# Changing a nanobody against Stage V sporulation protein S

The target is Stage V sporulation protein S from Erysipelotrichales: MKNGNKVMKITKGVIRTEEGIQDIPAYVTKCSSSLMHFLEEGSTVTIKAMGNRAIANTMKTIARAGKLLETENKILEISTPVFILEKIADTDSELAVFNINVSVR

The starting nanobody, numbered sequentially like the target, is: QVKLQESGGGLVQPGGSLRLSCASSVPIDRFDVMGWYRQAPGKQRELVAGINNLDDTSYADSVKGRFTISRDDAKNTVFLQMNSLTTEDTAVYYCNADVEWGGRDHDYWGQGTQVTVSS

Co-folded model of the target and the binder:
């Protein structure tokens, strides 16, 4: 039985420290584990990302999840990716947000 | 424009507590990282606490154990709970967010909220 649709936000994978903004170790591995958790529950997943590094991390996350599913004879399906414009509240400005849907066949 | 608005500052006695809020005009899960900075008179702005969309947190050594950063995505708000305040915590506190889009990093800052710790 499907658990419906889950939304994941994937970023460029950083944290602020006193030394500045630094990469989160193994960020793609963490994102892949979260994605696999939702897929194993029977959920479909919409991944949202903004910016070049976040989009790259999204594709790496999907590729890693697909490899893990292959060992279980399962196939990861993805939608055609799209950019969706999201309005900034109280302004006329919009942000382009990358969207891709992920499910197990 | 992305807008960040701080609130919750004020005057408090040493040992007291305050909770700062930072409301965002966009969903906060869009940002790569958010945080709080502070600037006391005559000093440079310094990091207080940071948080990302996985709830990984970081703190300046001077506030560890006393301050807690948190987020509420449904309210588009980041919080800073400040306990056991001392006069050394007196500063203007700024909310900050960073996100990459259009091939560039974008830094957004609030206007600041004053925190004054005085007996």
């Amino acid at each position: 039985m499907k658990n419906g649709n889950k939304v994941m936000k994937i970023t460029k994978g950083v944290i602020r420290t006193e030394e500045g903004i630094q990469d989160i170790p193994a960020y793609v591995t963490k994102c892949s584990s979260s994605l696999m958790h939702f897929l194993e529950e029977g959920s479909t997943v919409t991944i949202k990302a903004m910016g070049n590094r976040a989009i790259a991390n999204t594709m790496k996350t999907i590729a890693r999840a697909g490899k893990l599913l292959e060992t279980e004879n399962k196939i990861l399906e993805i939608s055609t990716p799209v950019f969706i414009l999201e309005k900034i509240a109280d302004t006329d400005s919009e942000l382009a947000v990358f969207n891709i849907n992920v499910s197990v066949r | 424009q992305v807008k960040l608005q701080e609130s919750g500052g004020g005057l408090v006695q040493p040992g007291g507590s305050l909770r700062l809020s930072c409301a965002s005009s966009v969903p906060i899960d869009r940002f790569d990282v958010m945080g709080w900075y502070r600037q006391a008179p005559g000093k440079q702005r310094e990091l207080v606490a940071g948080i990302n969309n996985l709830d990984d947190t970081s703190y300046a050594d001077s506030v560890k154990g006393r301050f807690t950063i948190s987020r509420d995505d449904a309210k588009n708000t980041v919080f800073l709970q400040m306990n056991s305040l001392t006069t050394e915590d007196t500063a203007v506190y700024y909310c900050n967010a960073d996100v990459e889009w259009g091939g560039r990093d974008h830094d957004y800052w609030g206007q600041g909220t004053q925190v004054t710790v005085s007996s």

All structures and outcomes here are computed predictions, untested by experiment.

## N52W

What's the predicted effect of N52W on binding?

Negative, and strongly so. In the starting design, which is the first template, CDR2 residue N52 hydrogen-bonds to the backbone of target V14. With tryptophan there, the nanobody cannot be placed reliably on the target. The large ring probably does not fit where a small amide meets the backbone. The template stays.

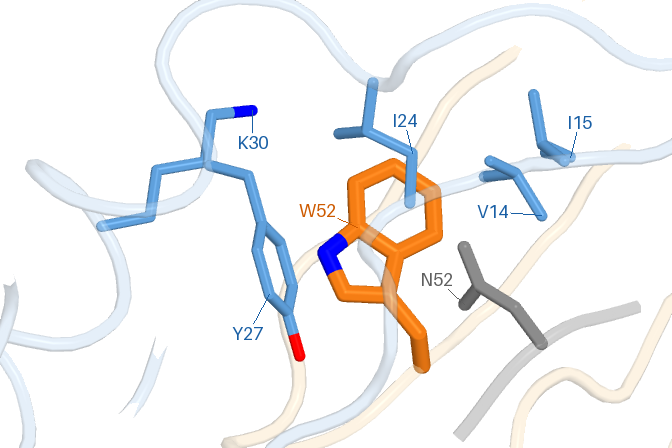
N52W near target V14, I15 and Y27, with the old side chain gray, the new one orange and target residues blue. Dashes in these pictures mark polar contacts in a single prediction; the discussion ignores those that don't recur across predictions.

## R30F

Which bin does R30F fall into: stronger binder, weaker binder, or no change?

Stronger binder, by prediction. In CDR1, R30 forms a salt bridge with target E86 but sits near the like charges of target K9 and K48. F30 instead rests against target M50, I88 and L95, and its backbone hydrogen-bonds to target K9. An uncharged ring plausibly suits this hydrophobic patch while relieving repulsion. Elsewhere, a backbone bond from binder S25 to target A89 gives way to one from binder Q1 to target D90. This mutant becomes the template.

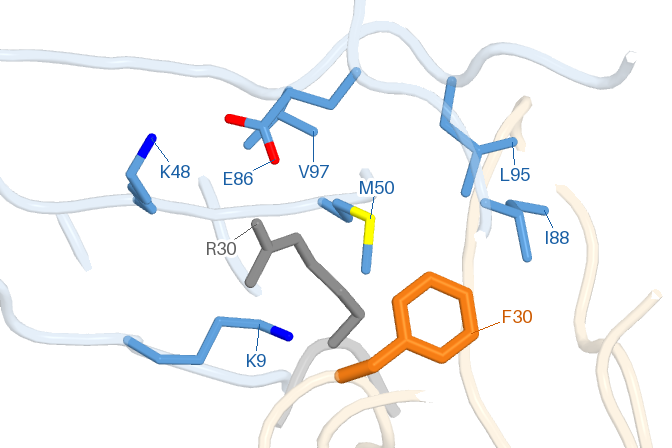
R30F among target K9, K48, M50, E86, I88 and L95.

## S58G

What's the binding verdict on S58G?

Unfavorable: weaker predicted binding. S58 in CDR2 hydrogen-bonds to the backbone of target R16, whereas glycine makes no lasting contact. Losing that bond may contribute, as may the flexibility that glycine adds to the chain. Serine is kept.

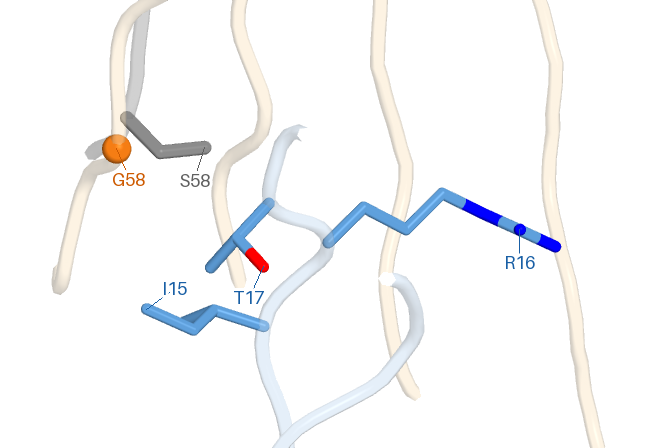
S58G beside target I15, R16 and T17.

## V26K

Is the V26K mutant expected to keep, gain or lose binding?

Likely to lose binding. V26 in CDR1 only grazes target I88 and A89, and lysine does little more, also brushing target K87. Binder Q1 loses its bond to target D90, and binder D56 leaves target I24. A positive charge near another lysine may be unwelcome, though such faint contact is weak evidence. The change is dropped.

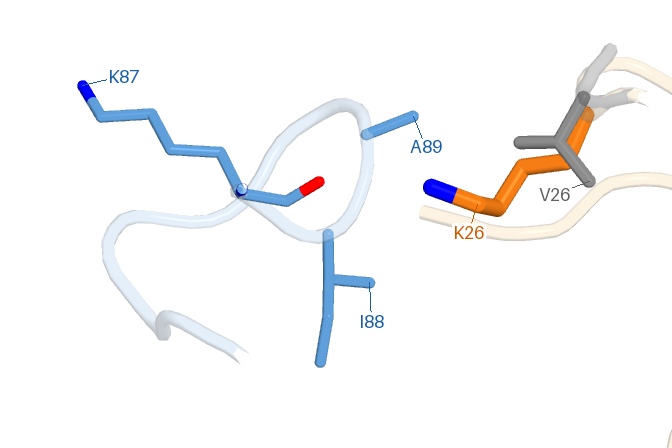
V26K beside target K87, I88 and A89.

## F30Y, S58A and V99T

How do F30Y, S58A and V99T together affect modelled binding?

Negatively. Y30 keeps target M50 and hydrogen-bonds to target E86, but gives up target I88, L95 and the bond to K9. A58 touches target T17 in place of bonding to target R16. Position 99 in CDR3 skims target M50 either way. Lost hydrophobic packing is a plausible cost, but no single change can be blamed. The template stands.

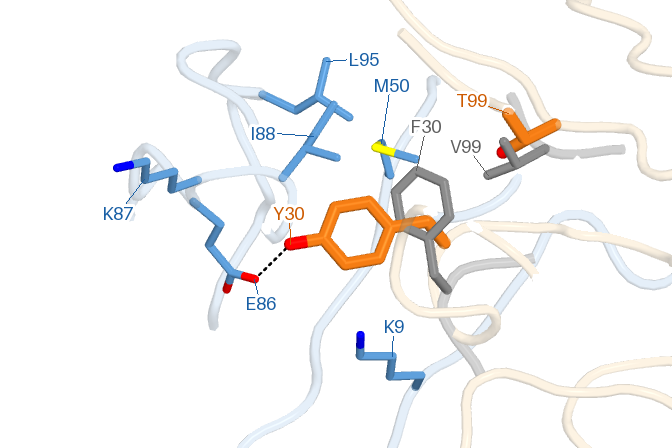
F30Y and V99T with target K9, M50, E86, I88 and L95.

## L54D

Does L54D sort as a stronger binder, a weaker binder, or no change?

A stronger binder, as computed. L54 in CDR2 lies against target Y27 and K30, while aspartate hardly reaches either. Binder V26 gains contact with target I88, and binder E100 with target N52 and R53, although binder F30 loses its bond to target K9. A negative charge may suit the nearby lysine, but D54 forms no salt bridge, so the local contacts do not explain the gain. L54D joins R30F in the template.

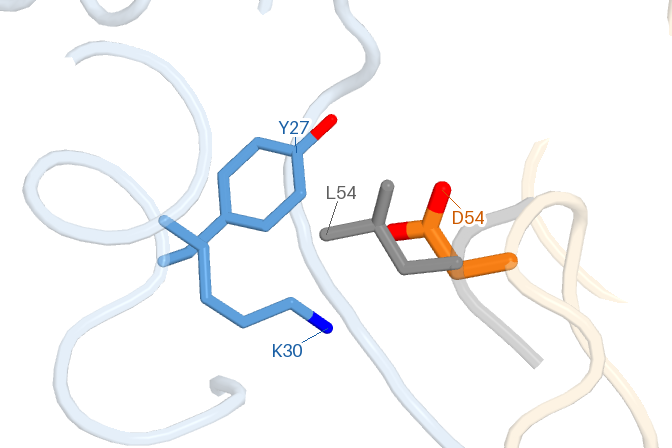
L54D beside target Y27 and K30.

## D32A, S58F and D98A

What's the verdict on combining D32A, S58F and D98A?

Unfavorable: much weaker predicted binding. In the template, D32 in CDR1 and D98 in CDR3 both form salt bridges with target K12, and S58 bonds to the backbone of target R16. The mutant has no dependable binding arrangement. Removing the acids, crowding position 58 with a ring, or both could be responsible. None is carried forward.

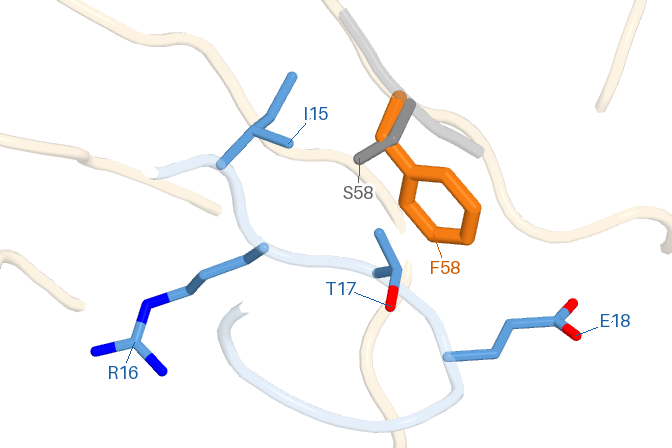
S58F near target I15, R16, T17 and E18.

## G50I

Should the G50I mutant be expected to keep, gain or lose binding?

Likely to lose a great deal. G50 in CDR2 sits just within reach of target I15 and R16, and with isoleucine no convincing complex emerges. Glycine's lack of a side chain may leave room for this target strand to approach. It stays in the template.

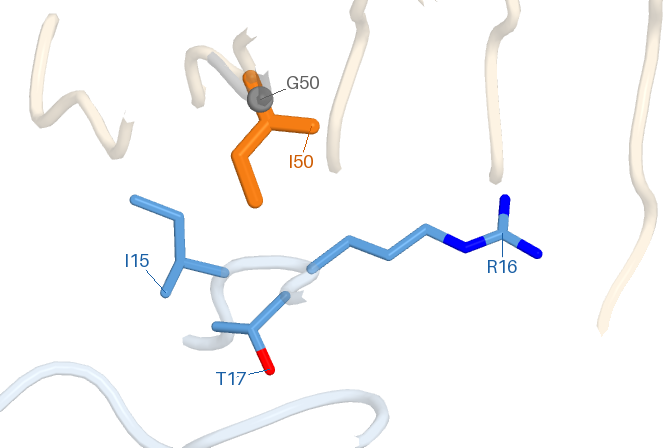
G50I beside target I15, R16 and T17.

## N52E, D56L and S58P

What's the computed effect of N52E, D56L and S58P on binding?

Negative, by a wide margin. These CDR2 changes remove the hydrogen bonds from N52 and S58 to the backbone of target V14 and R16, along with the salt bridge from D56 to target K30. The new residues settle against target I15, I24 or both. That packing apparently cannot replace the polar bonds, and proline may also distort the chain. All are discarded.

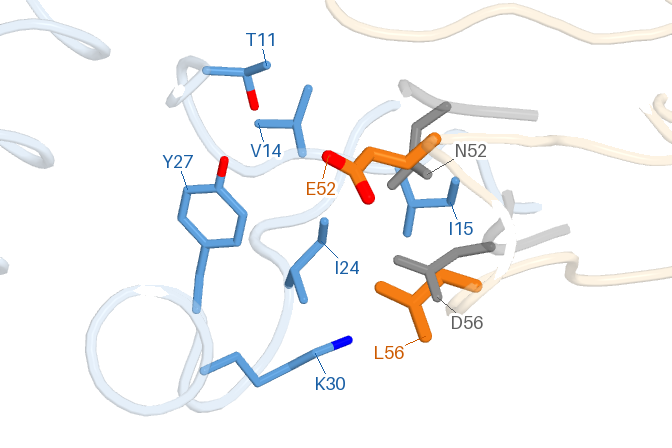
N52E and D56L with target V14, I15, I24 and K30.

## M34W, N53D and D54L

Where does the mutant with M34W, N53D and D54L belong: stronger binder, weaker binder, or no change?

Stronger binder, in the model. N53 in CDR2 merely touches target T11, whereas D53 contacts and hydrogen-bonds to both target T11 and Y27, whose hydroxyls are good partners for a carboxylate. L54 again lies against target Y27 and K30. W34 in CDR1 just brushes target R16, where methionine has no persistent contact. The new bonds are an attractive explanation, but their contribution is not isolated. This mutant becomes the template, retaining R30F and undoing L54D.

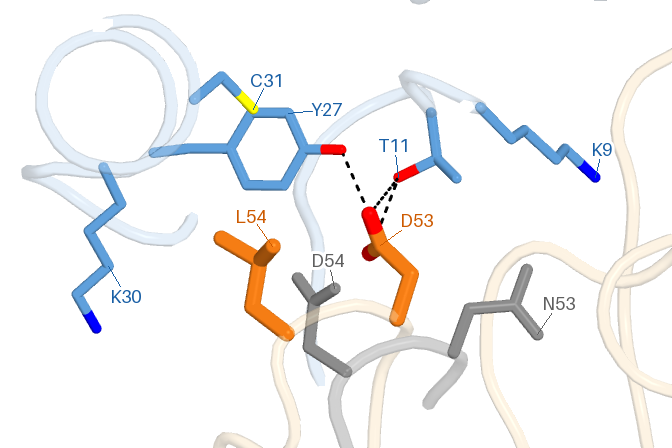
N53D and D54L with target T11, Y27 and K30.

## G103D

What's the binding verdict on G103D?

Indifferent: no real change is predicted. G103 in CDR3 has no stable partner, and aspartate only grazes target N52. Binder F30 regains target I88 without evident benefit. Position 103 seems too peripheral for this change to matter, and the template stays.

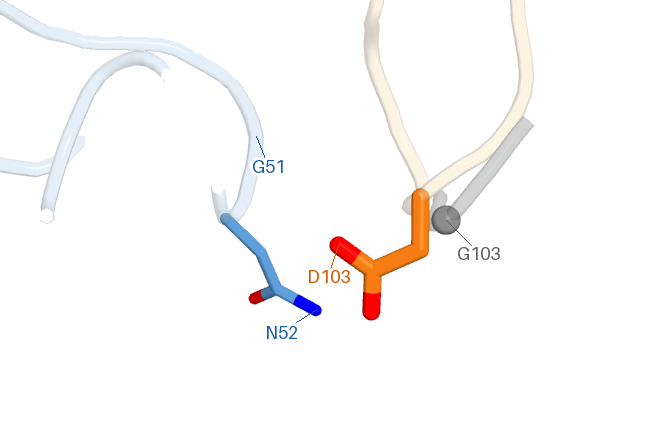
G103D near target G51 and N52.

## D29Y

Is D29Y expected to keep, gain or lose binding?

Likely to keep it. This CDR1 position hydrogen-bonds to target K9 through its own backbone, which tyrosine also supplies, and that may explain the tolerance. Binder V26 loses contact with target A89 at no clear cost. The template keeps D29.

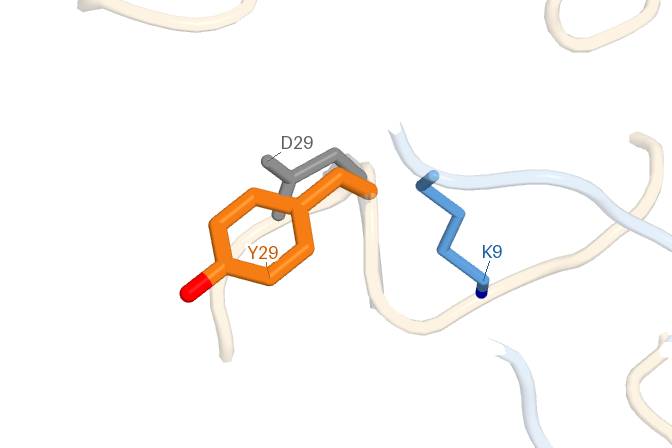
D29Y beside target K9.

## F30R, D32L and W101F

What verdict describes the predicted effect of F30R, D32L and W101F on binding?

Negative, and severely so. In the template, F30 rests on target M50 and L95, and W101 in CDR3 also covers that leucine. Binder D32 forms a salt bridge with target K9 and touches target T11 and K12. The mutant cannot be positioned with confidence, perhaps because hydrophobic packing and charge pairing are disturbed together. The template is unchanged.

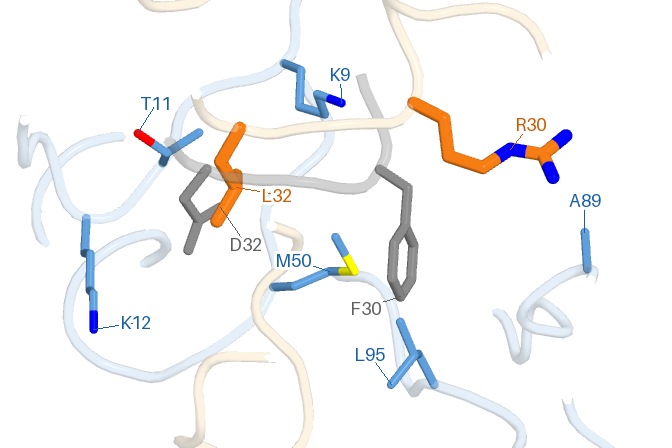
F30R and D32L with target K9, T11, K12, M50 and L95.

## N52M

Which bin fits N52M: stronger binder, weaker binder, or no change?

A much weaker binder, by prediction. Methionine gives up the bond to the backbone of target V14 and the contact with target I15, lying instead against target G13, I24 and Y27. Binder V33 also loses target V14, and binder D53 loses target T11. Together with the tryptophan and glutamate mutants, this suggests that position 52 needs a short side chain able to bond to backbone. Asparagine stays.

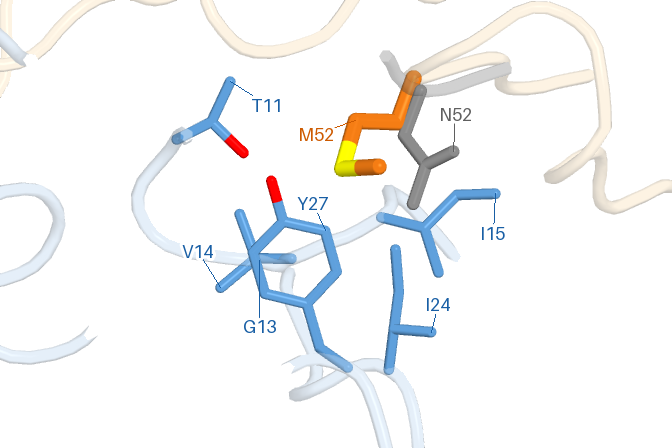
N52M among target G13, V14, I15, I24 and Y27.

## D53E, S58T and D98E

What's the verdict on D53E, S58T and D98E together?

Unfavorable: weaker modelled binding. E53 keeps the bonds to target T11 and Y27. T58 keeps the bond to target R16 and adds packing, while E98 bridges to target R16 as well as K12. These contacts do not explain the decline. Losses elsewhere, including the salt bridge from binder E100 to target R53, hint that larger side chains shift the fit. The mutant is set aside.

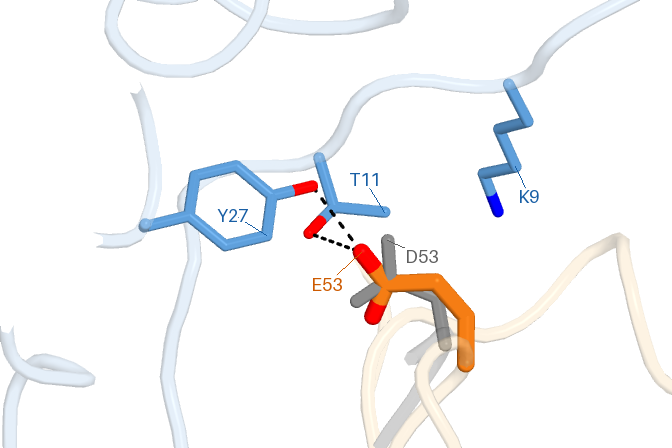
D53E beside target K9, T11 and Y27.

## V33T, L54I and S58A

With V33T, L54I and S58A, is the nanobody expected to keep, gain or lose binding?

Likely to keep it. V33 in CDR1 lies along target V14, I15 and R16; threonine keeps the first contact and hydrogen-bonds to the arginine. I54 has the same partners as leucine. A58 trades its hydrogen bond for contact with target I15 and T17, and binder D98 gains a salt bridge to target R16. Gains and losses may cancel, and the template stays.

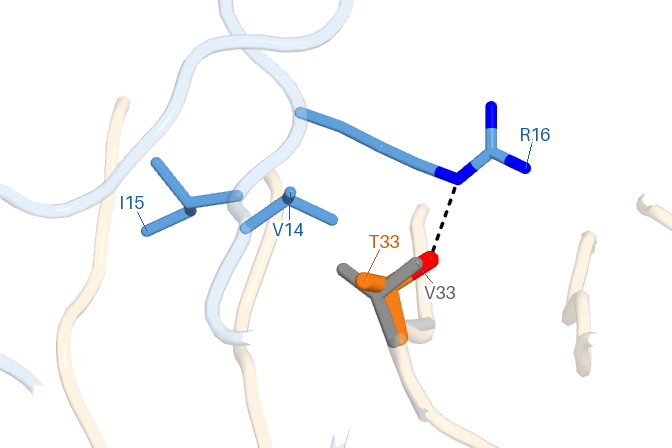
V33T beside target V14, I15 and R16.

## What the target wants from a binder

The best design carries R30F, M34W and N53D. It is predicted to bind far better than the start, with a confidently modelled interface.

Its sequence is: QVKLQESGGGLVQPGGSLRLSCASSVPIDFFDVWGWYRQAPGKQRELVAGINDLDDTSYADSVKGRFTISRDDAKNTVFLQMNSLTTEDTAVYYCNADVEWGGRDHDYWGQGTQVTVSS

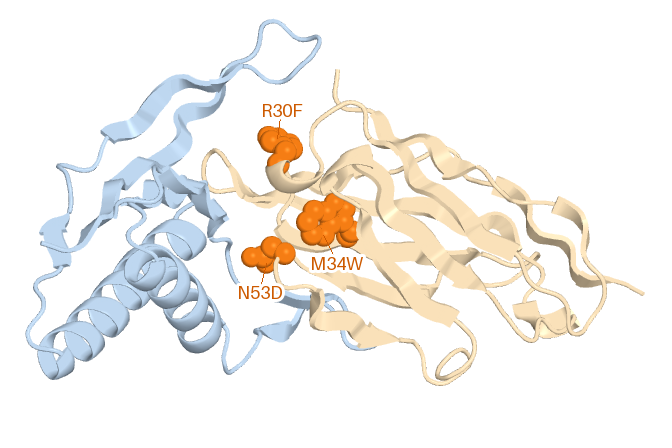
The final complex, with the target pale blue, the binder pale orange and side chains that differ from the start as orange spheres.

The predictions favor phenylalanine at binder position 30, covering the patch around target M50 and L95 alongside binder W101. Along the target strand from V14 to R16, they favor small binder residues: glycine at 50, asparagine at 52 and serine at 58, although alanine at 58 is tolerated in one combination. Aspartate at 53 suits target T11 and Y27, though its support, like that for binder W34, comes from a combined change.

The target presents many positive charges, and the favored design meets target K9, K12, R16, K30 and R53 with acids at binder positions 32, 56, 98, 100, 105 and 107. Binder positions 29, 54 and 103 appear more permissive.

The predictions argue against larger side chains at binder positions 50 and 52, positive charge at 26 or 30, glycine at 58, and replacing several polar contacts with hydrophobic residues at once.